Fitting a nanobody to a helical face of dihydroneopterin aldolase

A protein surface that mixes charges with small hydrophobic patches poses a chemical problem: a binder must cover the nonpolar parts while replacing the water it strips from polar groups. Our site, a largely helical face of 7,8-dihydroneopterin aldolase from Chloroflexota, was such a surface.

The target sequence was: MSDKIVITGLQFHMPIGVSAAEREVGQRLRVDMEVSLDLSRAGASDVLEDTVSYAELVDTVLAVAAEMQPRLVEHLAERLAEAILARFPVEQVWLRLLKTPPPLPAAIEAAGVEIVRNA

The starting nanobody was: QVQLVESGGGLVQAGGSLKVSCAASGRISSRTFMAWFRQAPGKEREFVSGILLDWLGYYADSVKGRFTISRDNTKNTVSLQMDSLKPEDTAVYYCAAYLKRRSNPQDPEDLDYWGQGTQVTVSS

A model of the two together, with the target as the first chain:
């Protein structure tokens, strides 16, 4: 499937980290996401019901962020993908989840994970 | 086919707590969105809370921090724990289920299955 809905640079703040102190303070995160589905039907019909709303994708990411206090970005990425695949009739989710910046003594702009999950 | 049966309604004093439960018959999965709606006399049915999977809860602003939704997939039940109840929470509470679709699961016209409702009455 080559057709995708794309979200770039969704930023939010949430509890995440191995230590309790990190989770209490929270971290700034960035999500880039691509969800795969056939867009030709909506392209022909101009009907919202034939596609997946970007606003609802964003809402889902923020709902997951509001519910969780994970230790690992890997776990959060899995939960994000699981929620998107459960809520929407899409075939694949690509997502990149980054701490911006990560809580390290080194000067790094971002660090995190990138995953692909299928329905 | 899915059938939904609510239980746990009743009369409670303001500030009190009550738990309503919804038992689903038939096969449902964690991907079935399940929700509670309520309807006070003379008002439209309104979204209260919903759950996707066994962990992703949604709440109307009027109940955030007071109500907690949970799902037990082994018993096919969804529960709504209602704390700090107010007289304005008085309503018939309906359990609803939504098969995966491209629609707004918080809109009552998009829900596929409904229970019969259970009365919750909060006295002042």
């Amino acid at each position: 499937m080559s057709d995708k809905i794309v979200i770039t640079g969704l930023q939010f703040h949430m509890p995440i980290g191995v230590s309790a102190a990190e989770r209490e303070v929270g971290q700034r995160l960035r999500v880039d996401m691509e969800v795969s589905l056939d867009l030709s039907r909506a392209g022909a019909s101009d009907v919202l019901e034939d596609t997946v709303s970007y606003a609802e994708l964003v809402d889902t990411v923020l709902a997951v962020a509001a519910e969780m206090q994970p230790r690992l970005v890997e776990h959060l990425a899995e939960r994000l993908a699981e929620a998107i695949l459960a809520r929407f009739p899409v075939e694949q989710v690509w997502l990149r989840l980054l701490k911006t910046p990560p809580p390290l003594p080194a000067a790094i702009e971002a660090a995190g994970v990138e995953i692909v999950r299928n329905a | 086919q899915v059938q939904l049966v609510e239980s746990g309604g009743g009369l409670v004093q303001a500030g009190g707590s009550l738990k309503v439960s919804c038992a689903a018959s038939g096969r449902i999965s964690s991907r079935t969105f399940m929700a509670w709606f309520r309807q006070a006399p003379g008002k439209e049915r309104e979204f209260v809370s919903g759950i996707l999977l066994d962990w992703l809860g949604y709440y109307a602003d009027s109940v955030k921090g007071r109500f907690t939704i949970s799902r037990d997939n082994t018993k096919n039940t969804v529960s709504l724990q209602m704390d700090s109840l107010k007289p304005e929470d008085t309503a018939v509470y309906y359990c609803a289920a939504y098969l995966k679709r491209r629609s707004n699961p918080q809109d009552p016209e998009d829900l596929d299955y409904w229970g019969q409702g259970t009365q919750v009455t909060v006295s002042s």

All structures and binding verdicts here were computed, and none was checked by experiment. Numbering runs sequentially along each chain, without an antibody scheme. Changes always refer to the binder, and their contact partners to the target. Each mutant was compared with its parent, the best design up to that point.

We began with p.Thr32Pro/p.Gly57Thr. Thr32 in CDR1 had no steady contact, and Gly57 in CDR2 only grazed Glu67. In our computational screen, the pair was predicted to strengthen binding, and it became the parent. Thr57 hydrogen-bonded to Glu67, Pro32 stayed clear, and binder Arg31 left Ala86. The new bond plausibly helped, although the proline could also have shaped its loop.

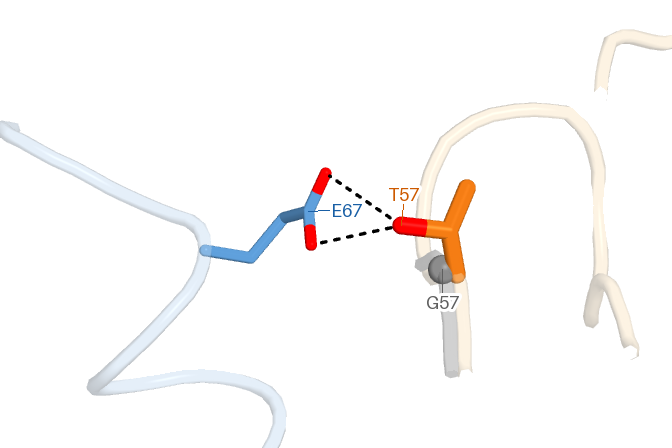
The p.Gly57Thr change beside Glu67, with the old side chain gray, the new one orange and target residues blue. The close-ups each come from a single predicted structure, whose polar contacts are dashed; some don't hold up in repeat predictions, and the text doesn't count them.

In p.Leu53Ser/p.Leu56Glu/p.Lys100Arg, Leu53 had rested against Glu82 and Ala86, and Leu56 against Ala63, Val64 and Glu67. Lys100 in CDR3 had hydrogen-bonded to the Leu85 backbone. The predicted binding verdict was strongly unfavorable. The mutant could not be placed reliably, perhaps because it lost nonpolar cover and brought a carboxylate near Glu67.

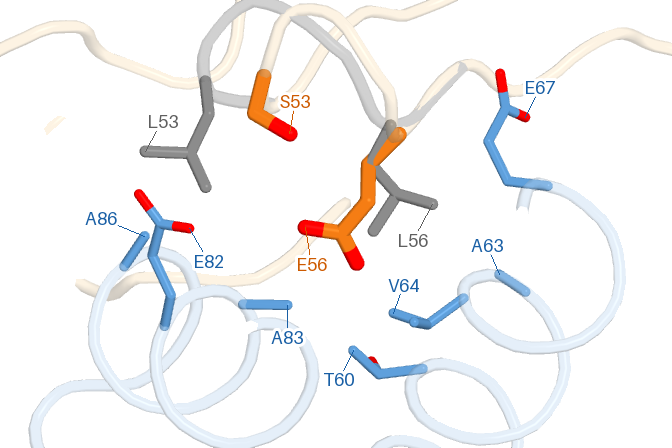
The p.Leu53Ser/p.Leu56Glu changes, laid onto the parent's pose near Ala63, Val64, Glu67, Glu82 and Ala86.

With p.Lys100Val/p.Arg102Gln, we changed that same lysine and an arginine that bonded to the Asp50 backbone and lay across Thr51, Val52 and Pro89. Put simply, the binder was expected to stick far less tightly. No dependable pose emerged. Valine could not reproduce the lysine's side-chain bonding, which was one possible cause.

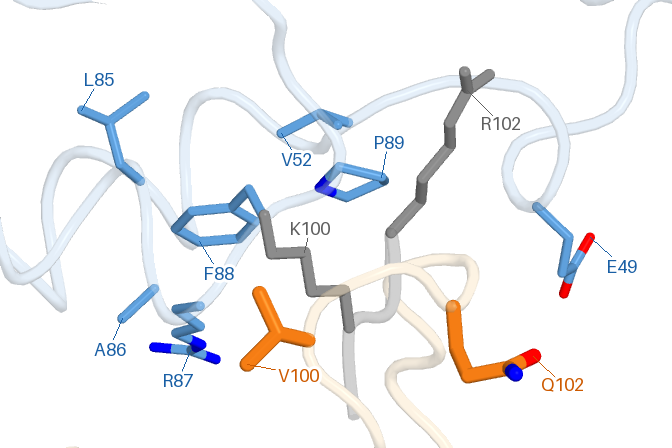
The p.Lys100Val/p.Arg102Gln changes, laid onto the parent's pose near Val52, Leu85 and Pro89.

The mutant p.Arg102Pro/p.Asn104Ser/p.Asp110Asn revisited that arginine. Asn104 had touched Glu56 and bonded to it through its backbone, while Asp110 had no steady partner. The screen predicted stronger binding, and this became the parent. Pro102 sat against Glu49, Thr51 and Val52, Ser104 brushed Glu56 and Arg87, and Asn110 stayed free. Binder Tyr98 and the Arg101 backbone gained hydrogen bonds to Arg87, suggesting that CDR3 had settled into a better shape.

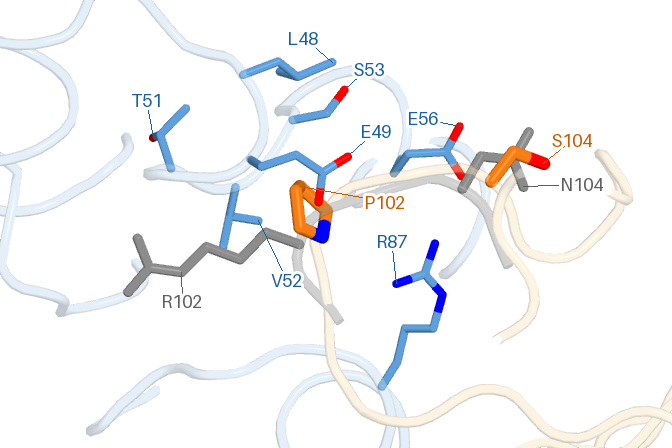
The p.Arg102Pro/p.Asn104Ser changes near Glu49, Thr51, Val52, Glu56 and Arg87.

Next came p.Tyr58Phe/p.Ser103Asn. Tyr58 had touched Ala63, and Ser103 had bonded to Glu49 and, through its backbone, to Arg87. The computed verdict was strongly unfavorable. Phe58 touched Ala63 and Arg87, while Asn103 bonded to the Glu49 and Thr51 backbone instead. Binder Arg101 found new backbone partners, but Tyr98 lost its bond to Arg87 and Arg31 its salt bridge to Glu82. The rearrangement apparently cost more than it returned.

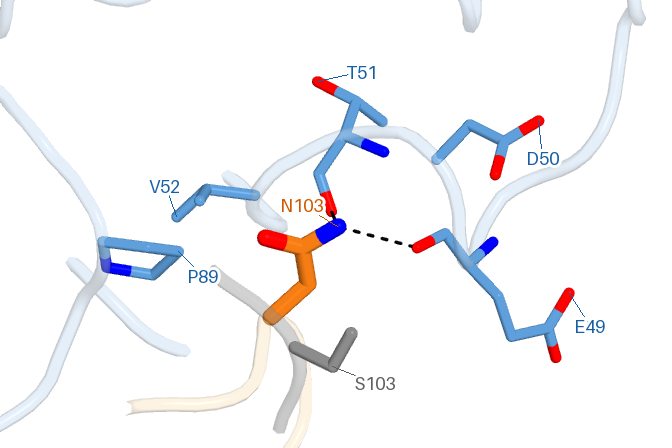
The p.Ser103Asn change near Glu49, Thr51 and Val52, with the parent laid onto the mutant's pose.

In p.Tyr58Phe/p.Pro105Tyr, the old residues had leaned on Ala63 and Arg87, respectively. This binder was expected to hold much less tightly. Both replacements kept those partners, yet binder Tyr98 left Arg87 and the Arg31 salt bridge disappeared, so the damage seemed indirect.

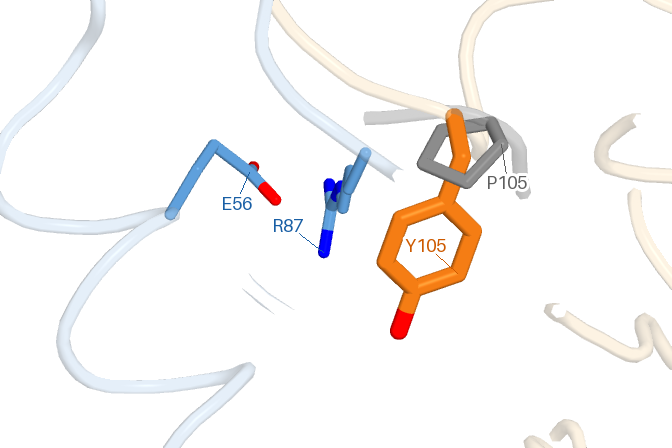
The p.Pro105Tyr change near Glu56 and Arg87.

The changes p.Leu53Val/p.Tyr58Asn/p.Ser103Asn replaced residues that met Glu82 and Ala86, Ala63, and Glu49 and Arg87, in that order. Our screen predicted much weaker binding, with no trustworthy pose. Shorter CDR2 side chains may have left gaps, but the change at 103 could equally have mattered.

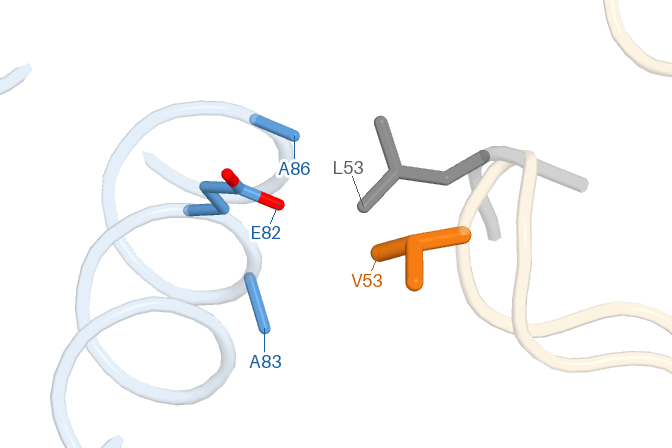
The p.Leu53Val change near Glu82, Ala83 and Ala86.

In p.Trp55Ala/p.Pro105Val, the tryptophan had covered Val64, Arg79 and Ala83, and the proline had touched Arg87. The modelled verdict was strongly unfavorable, and the pose became uncertain. Removing an indole that spanned two helices seemed the likelier cause.

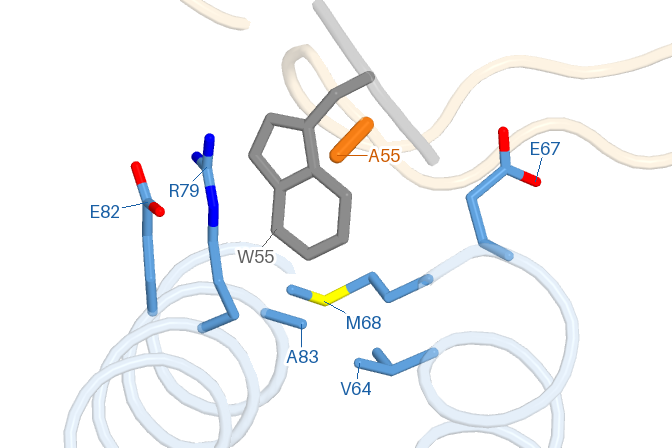
The p.Trp55Ala change, laid onto the parent's pose near Val64, Arg79 and Ala83.

For p.Pro102Glu/p.Ser104Arg, the proline had met Glu49, Thr51 and Val52, and the serine had skimmed Glu56 and Arg87. The binder was expected to stick less tightly. Glu102 kept only Thr51 and Val52, Arg104 touched Glu56 without a salt bridge, and binder Ser103 lost its bond to Glu49. Charge repulsion or a looser loop could have been responsible.

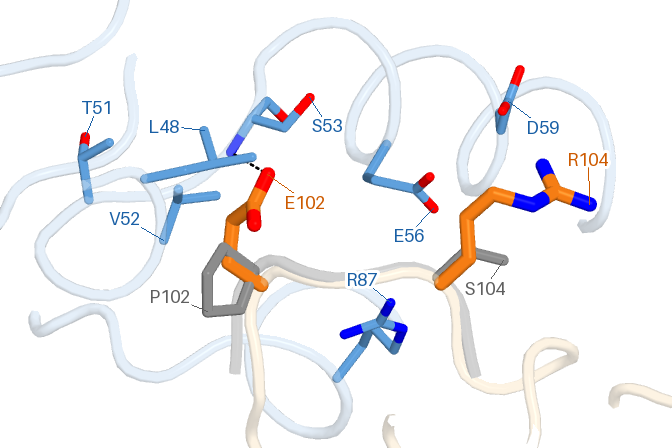
The p.Pro102Glu/p.Ser104Arg changes near Thr51, Val52 and Glu56.

Then came p.Tyr98Ser/p.Lys100Gly. Tyr98 had bonded to Arg87, while Lys100 had reached the Leu85 backbone and lain along Ala86, Phe88 and Pro89. The screen predicted far weaker binding. Neither small replacement kept a steady contact, presumably for lack of reach, and binder Ser103 again let go of Glu49.

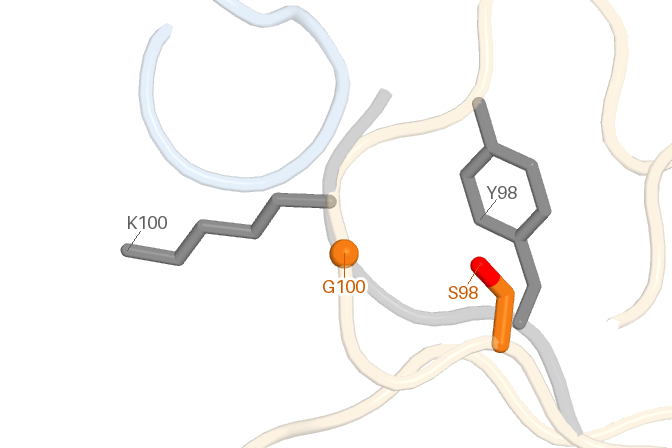
The p.Tyr98Ser/p.Lys100Gly changes, with the parent laid onto the mutant's pose and no target residues drawn.

In p.Leu52Ile/p.Leu53Lys/p.Ser104Arg, Leu52 had covered Ala83, Ala86 and Arg87, Leu53 had met Glu82 and Ala86, and Ser104 had brushed Glu56 and Arg87. The predicted verdict was strongly unfavorable, without a reliable pose. Altered branching and added charge may have spoiled the fit over the alanines.

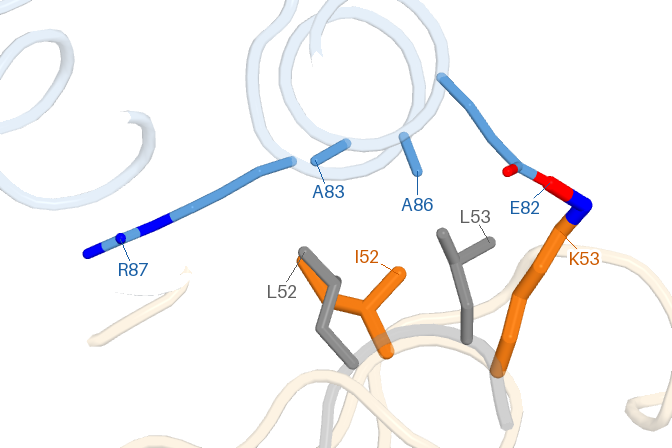
The p.Leu52Ile/p.Leu53Lys changes near Glu82, Ala83, Ala86 and Arg87.

With p.Thr57His/p.Pro105Tyr/p.Leu111Tyr, we replaced a threonine bonded to Glu67, a proline touching Arg87 and a leucine without steady contacts. The binder was expected to stick more tightly, and it became the parent. His57 lay against Glu67 and bonded to it through both side chain and backbone. Tyr105 only skimmed the target, and Tyr111 stayed clear. Binder Trp55 gained a hydrogen bond to Glu82 and Arg101 a backbone-to-backbone bond with Arg87, although Arg31 lost its salt bridge. Histidine's fuller engagement was a plausible contributor, but it was not isolated.

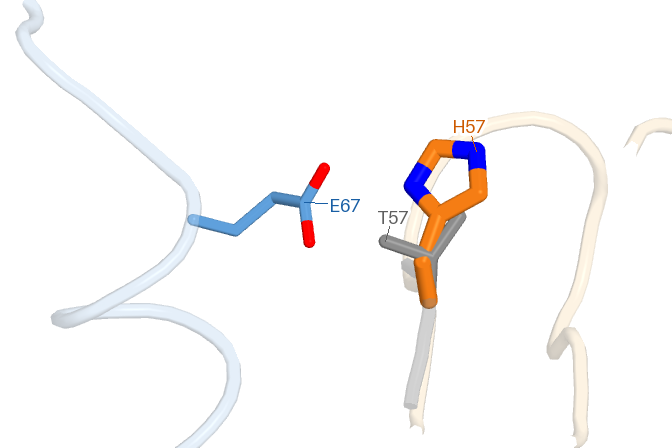
The p.Thr57His change beside Glu67.

The mutant p.His57Thr/p.Tyr98Arg/p.Glu109Ser altered that histidine, the tyrosine bonded to Arg87 and a glutamate with no steady partner. Our screen predicted much weaker binding. Thr57 hardly reached Glu67, Arg98 and Ser109 made no lasting contact, and binder Ser103 lost its bonds to Glu49 and Arg87. The new arginine may have been repelled by target Arg87.

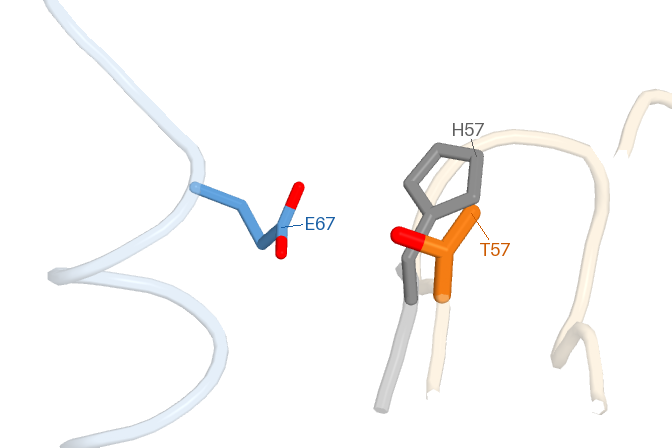
The p.His57Thr change beside Glu67.

In p.Leu56Val/p.Pro102Asp/p.Tyr105Gln, Leu56 had spanned Ala63, Val64 and Glu67, Pro102 had met Glu49, Val52 and Pro89, and Tyr105 had grazed Glu56, Asp59 and Arg87. The computed verdict was strongly unfavorable. Val56 reached only Ala63, Asp102 bonded to the Thr51 backbone, and Gln105 remained peripheral. Binder Trp55 lost its Glu82 bond and Ala83 contact, suggesting a loosened CDR2.

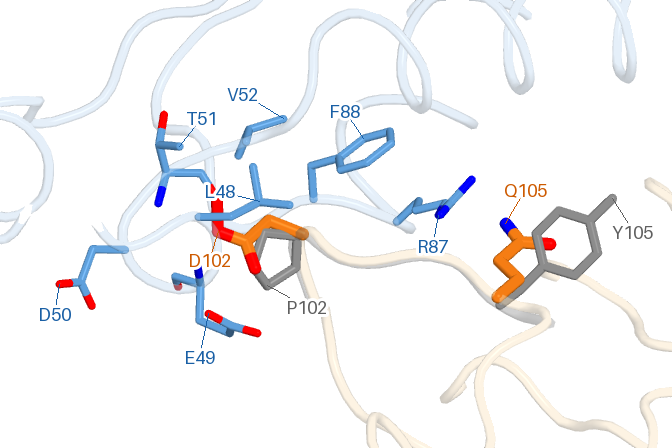
The p.Pro102Asp/p.Tyr105Gln changes near Glu49, Thr51, Val52 and Arg87.

For p.Tyr58Asp/p.Ser103Thr/p.Tyr105Lys, Tyr58 had touched Ala63, Ser103 had bonded to Glu49 and Arg87, and Tyr105 had sat at the rim. This binder was expected to hold less tightly. Asp58 lost contact, and Lys105 just brushed Arg87. Thr103 kept the backbone bond to Arg87 but traded Glu49 for a contact with Leu48. Either loss could have contributed.

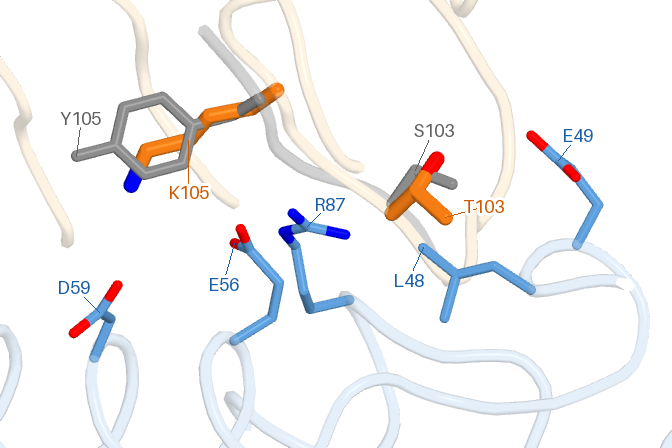
The p.Ser103Thr/p.Tyr105Lys changes near Leu48, Glu49 and Arg87.

In p.His57Thr/p.Tyr58Phe, the old residues had engaged Glu67 and Ala63. The screen predicted weaker binding. Thr57 kept a bond to Glu67 and Phe58 still touched Ala63, but binder Trp55 lost its bond to Glu82, and Tyr98 its bond to Arg87. That second loss accompanied every Phe58 mutant, hinting at an indirect role for the hydroxyl that the contacts did not explain.

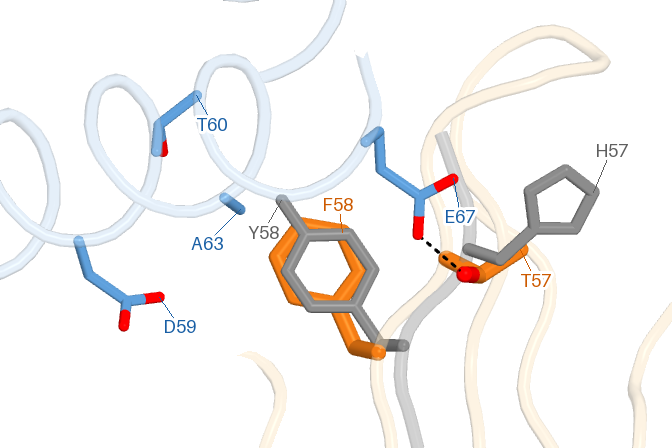
The p.His57Thr/p.Tyr58Phe changes near Ala63 and Glu67.

With p.Leu56Thr/p.Arg101Phe, we changed the leucine over Ala63, Val64 and Glu67, and an arginine that formed a salt bridge with Glu49 and backbone bonds to Arg87. The predicted verdict was strongly unfavorable, and no pose was convincing. Losing both nonpolar cover and a charge pair was a likely reason.

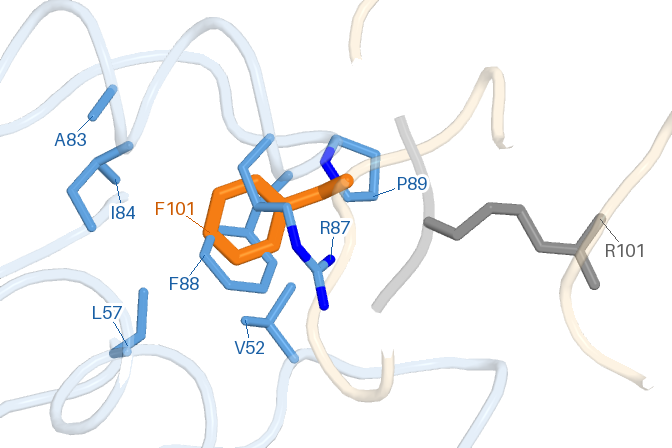
The p.Arg101Phe change, laid onto the parent's pose near Val52, Arg87 and Phe88.

The best design overall therefore carried p.Thr32Pro/p.Gly57His/p.Arg102Pro/p.Asn104Ser/p.Pro105Tyr/p.Asp110Asn/p.Leu111Tyr. It was predicted to bind far better than the start, with a confidently modelled interface.

Its sequence was: QVQLVESGGGLVQAGGSLKVSCAASGRISSRPFMAWFRQAPGKEREFVSGILLDWLHYYADSVKGRFTISRDNTKNTVSLQMDSLKPEDTAVYYCAAYLKRPSSYQDPENYDYWGQGTQVTVSS

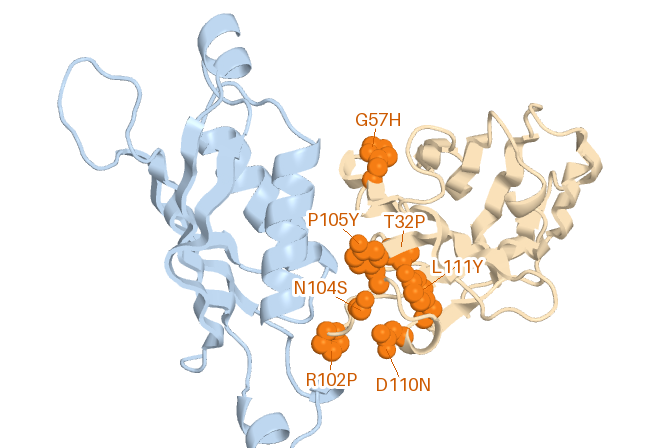
The final complex, with the target pale blue, the binder pale orange and side chains differing from the start as orange spheres.

So what did this target want? Because changes always came in groups, these preferences remained inferences. In CDR2, the predictions favored leucines at 52, 53 and 56 over the helices' alanines and valine, Trp55 between the helices, His57 against Glu67, and Tyr58 beside Ala63. In CDR3, they favored Tyr98 bonding to Arg87, a long Lys100 reaching the Leu85 backbone, Arg101 pairing with Glu49, a compact Pro102 against Val52, and a small Ser103 linking Glu49 and Arg87. They argued against shrinking or charging the CDR2 hydrophobes, dropping the Tyr58 hydroxyl, placing acids at 102, enlarging 103, or disturbing the hydrogen bonds around target Arg87.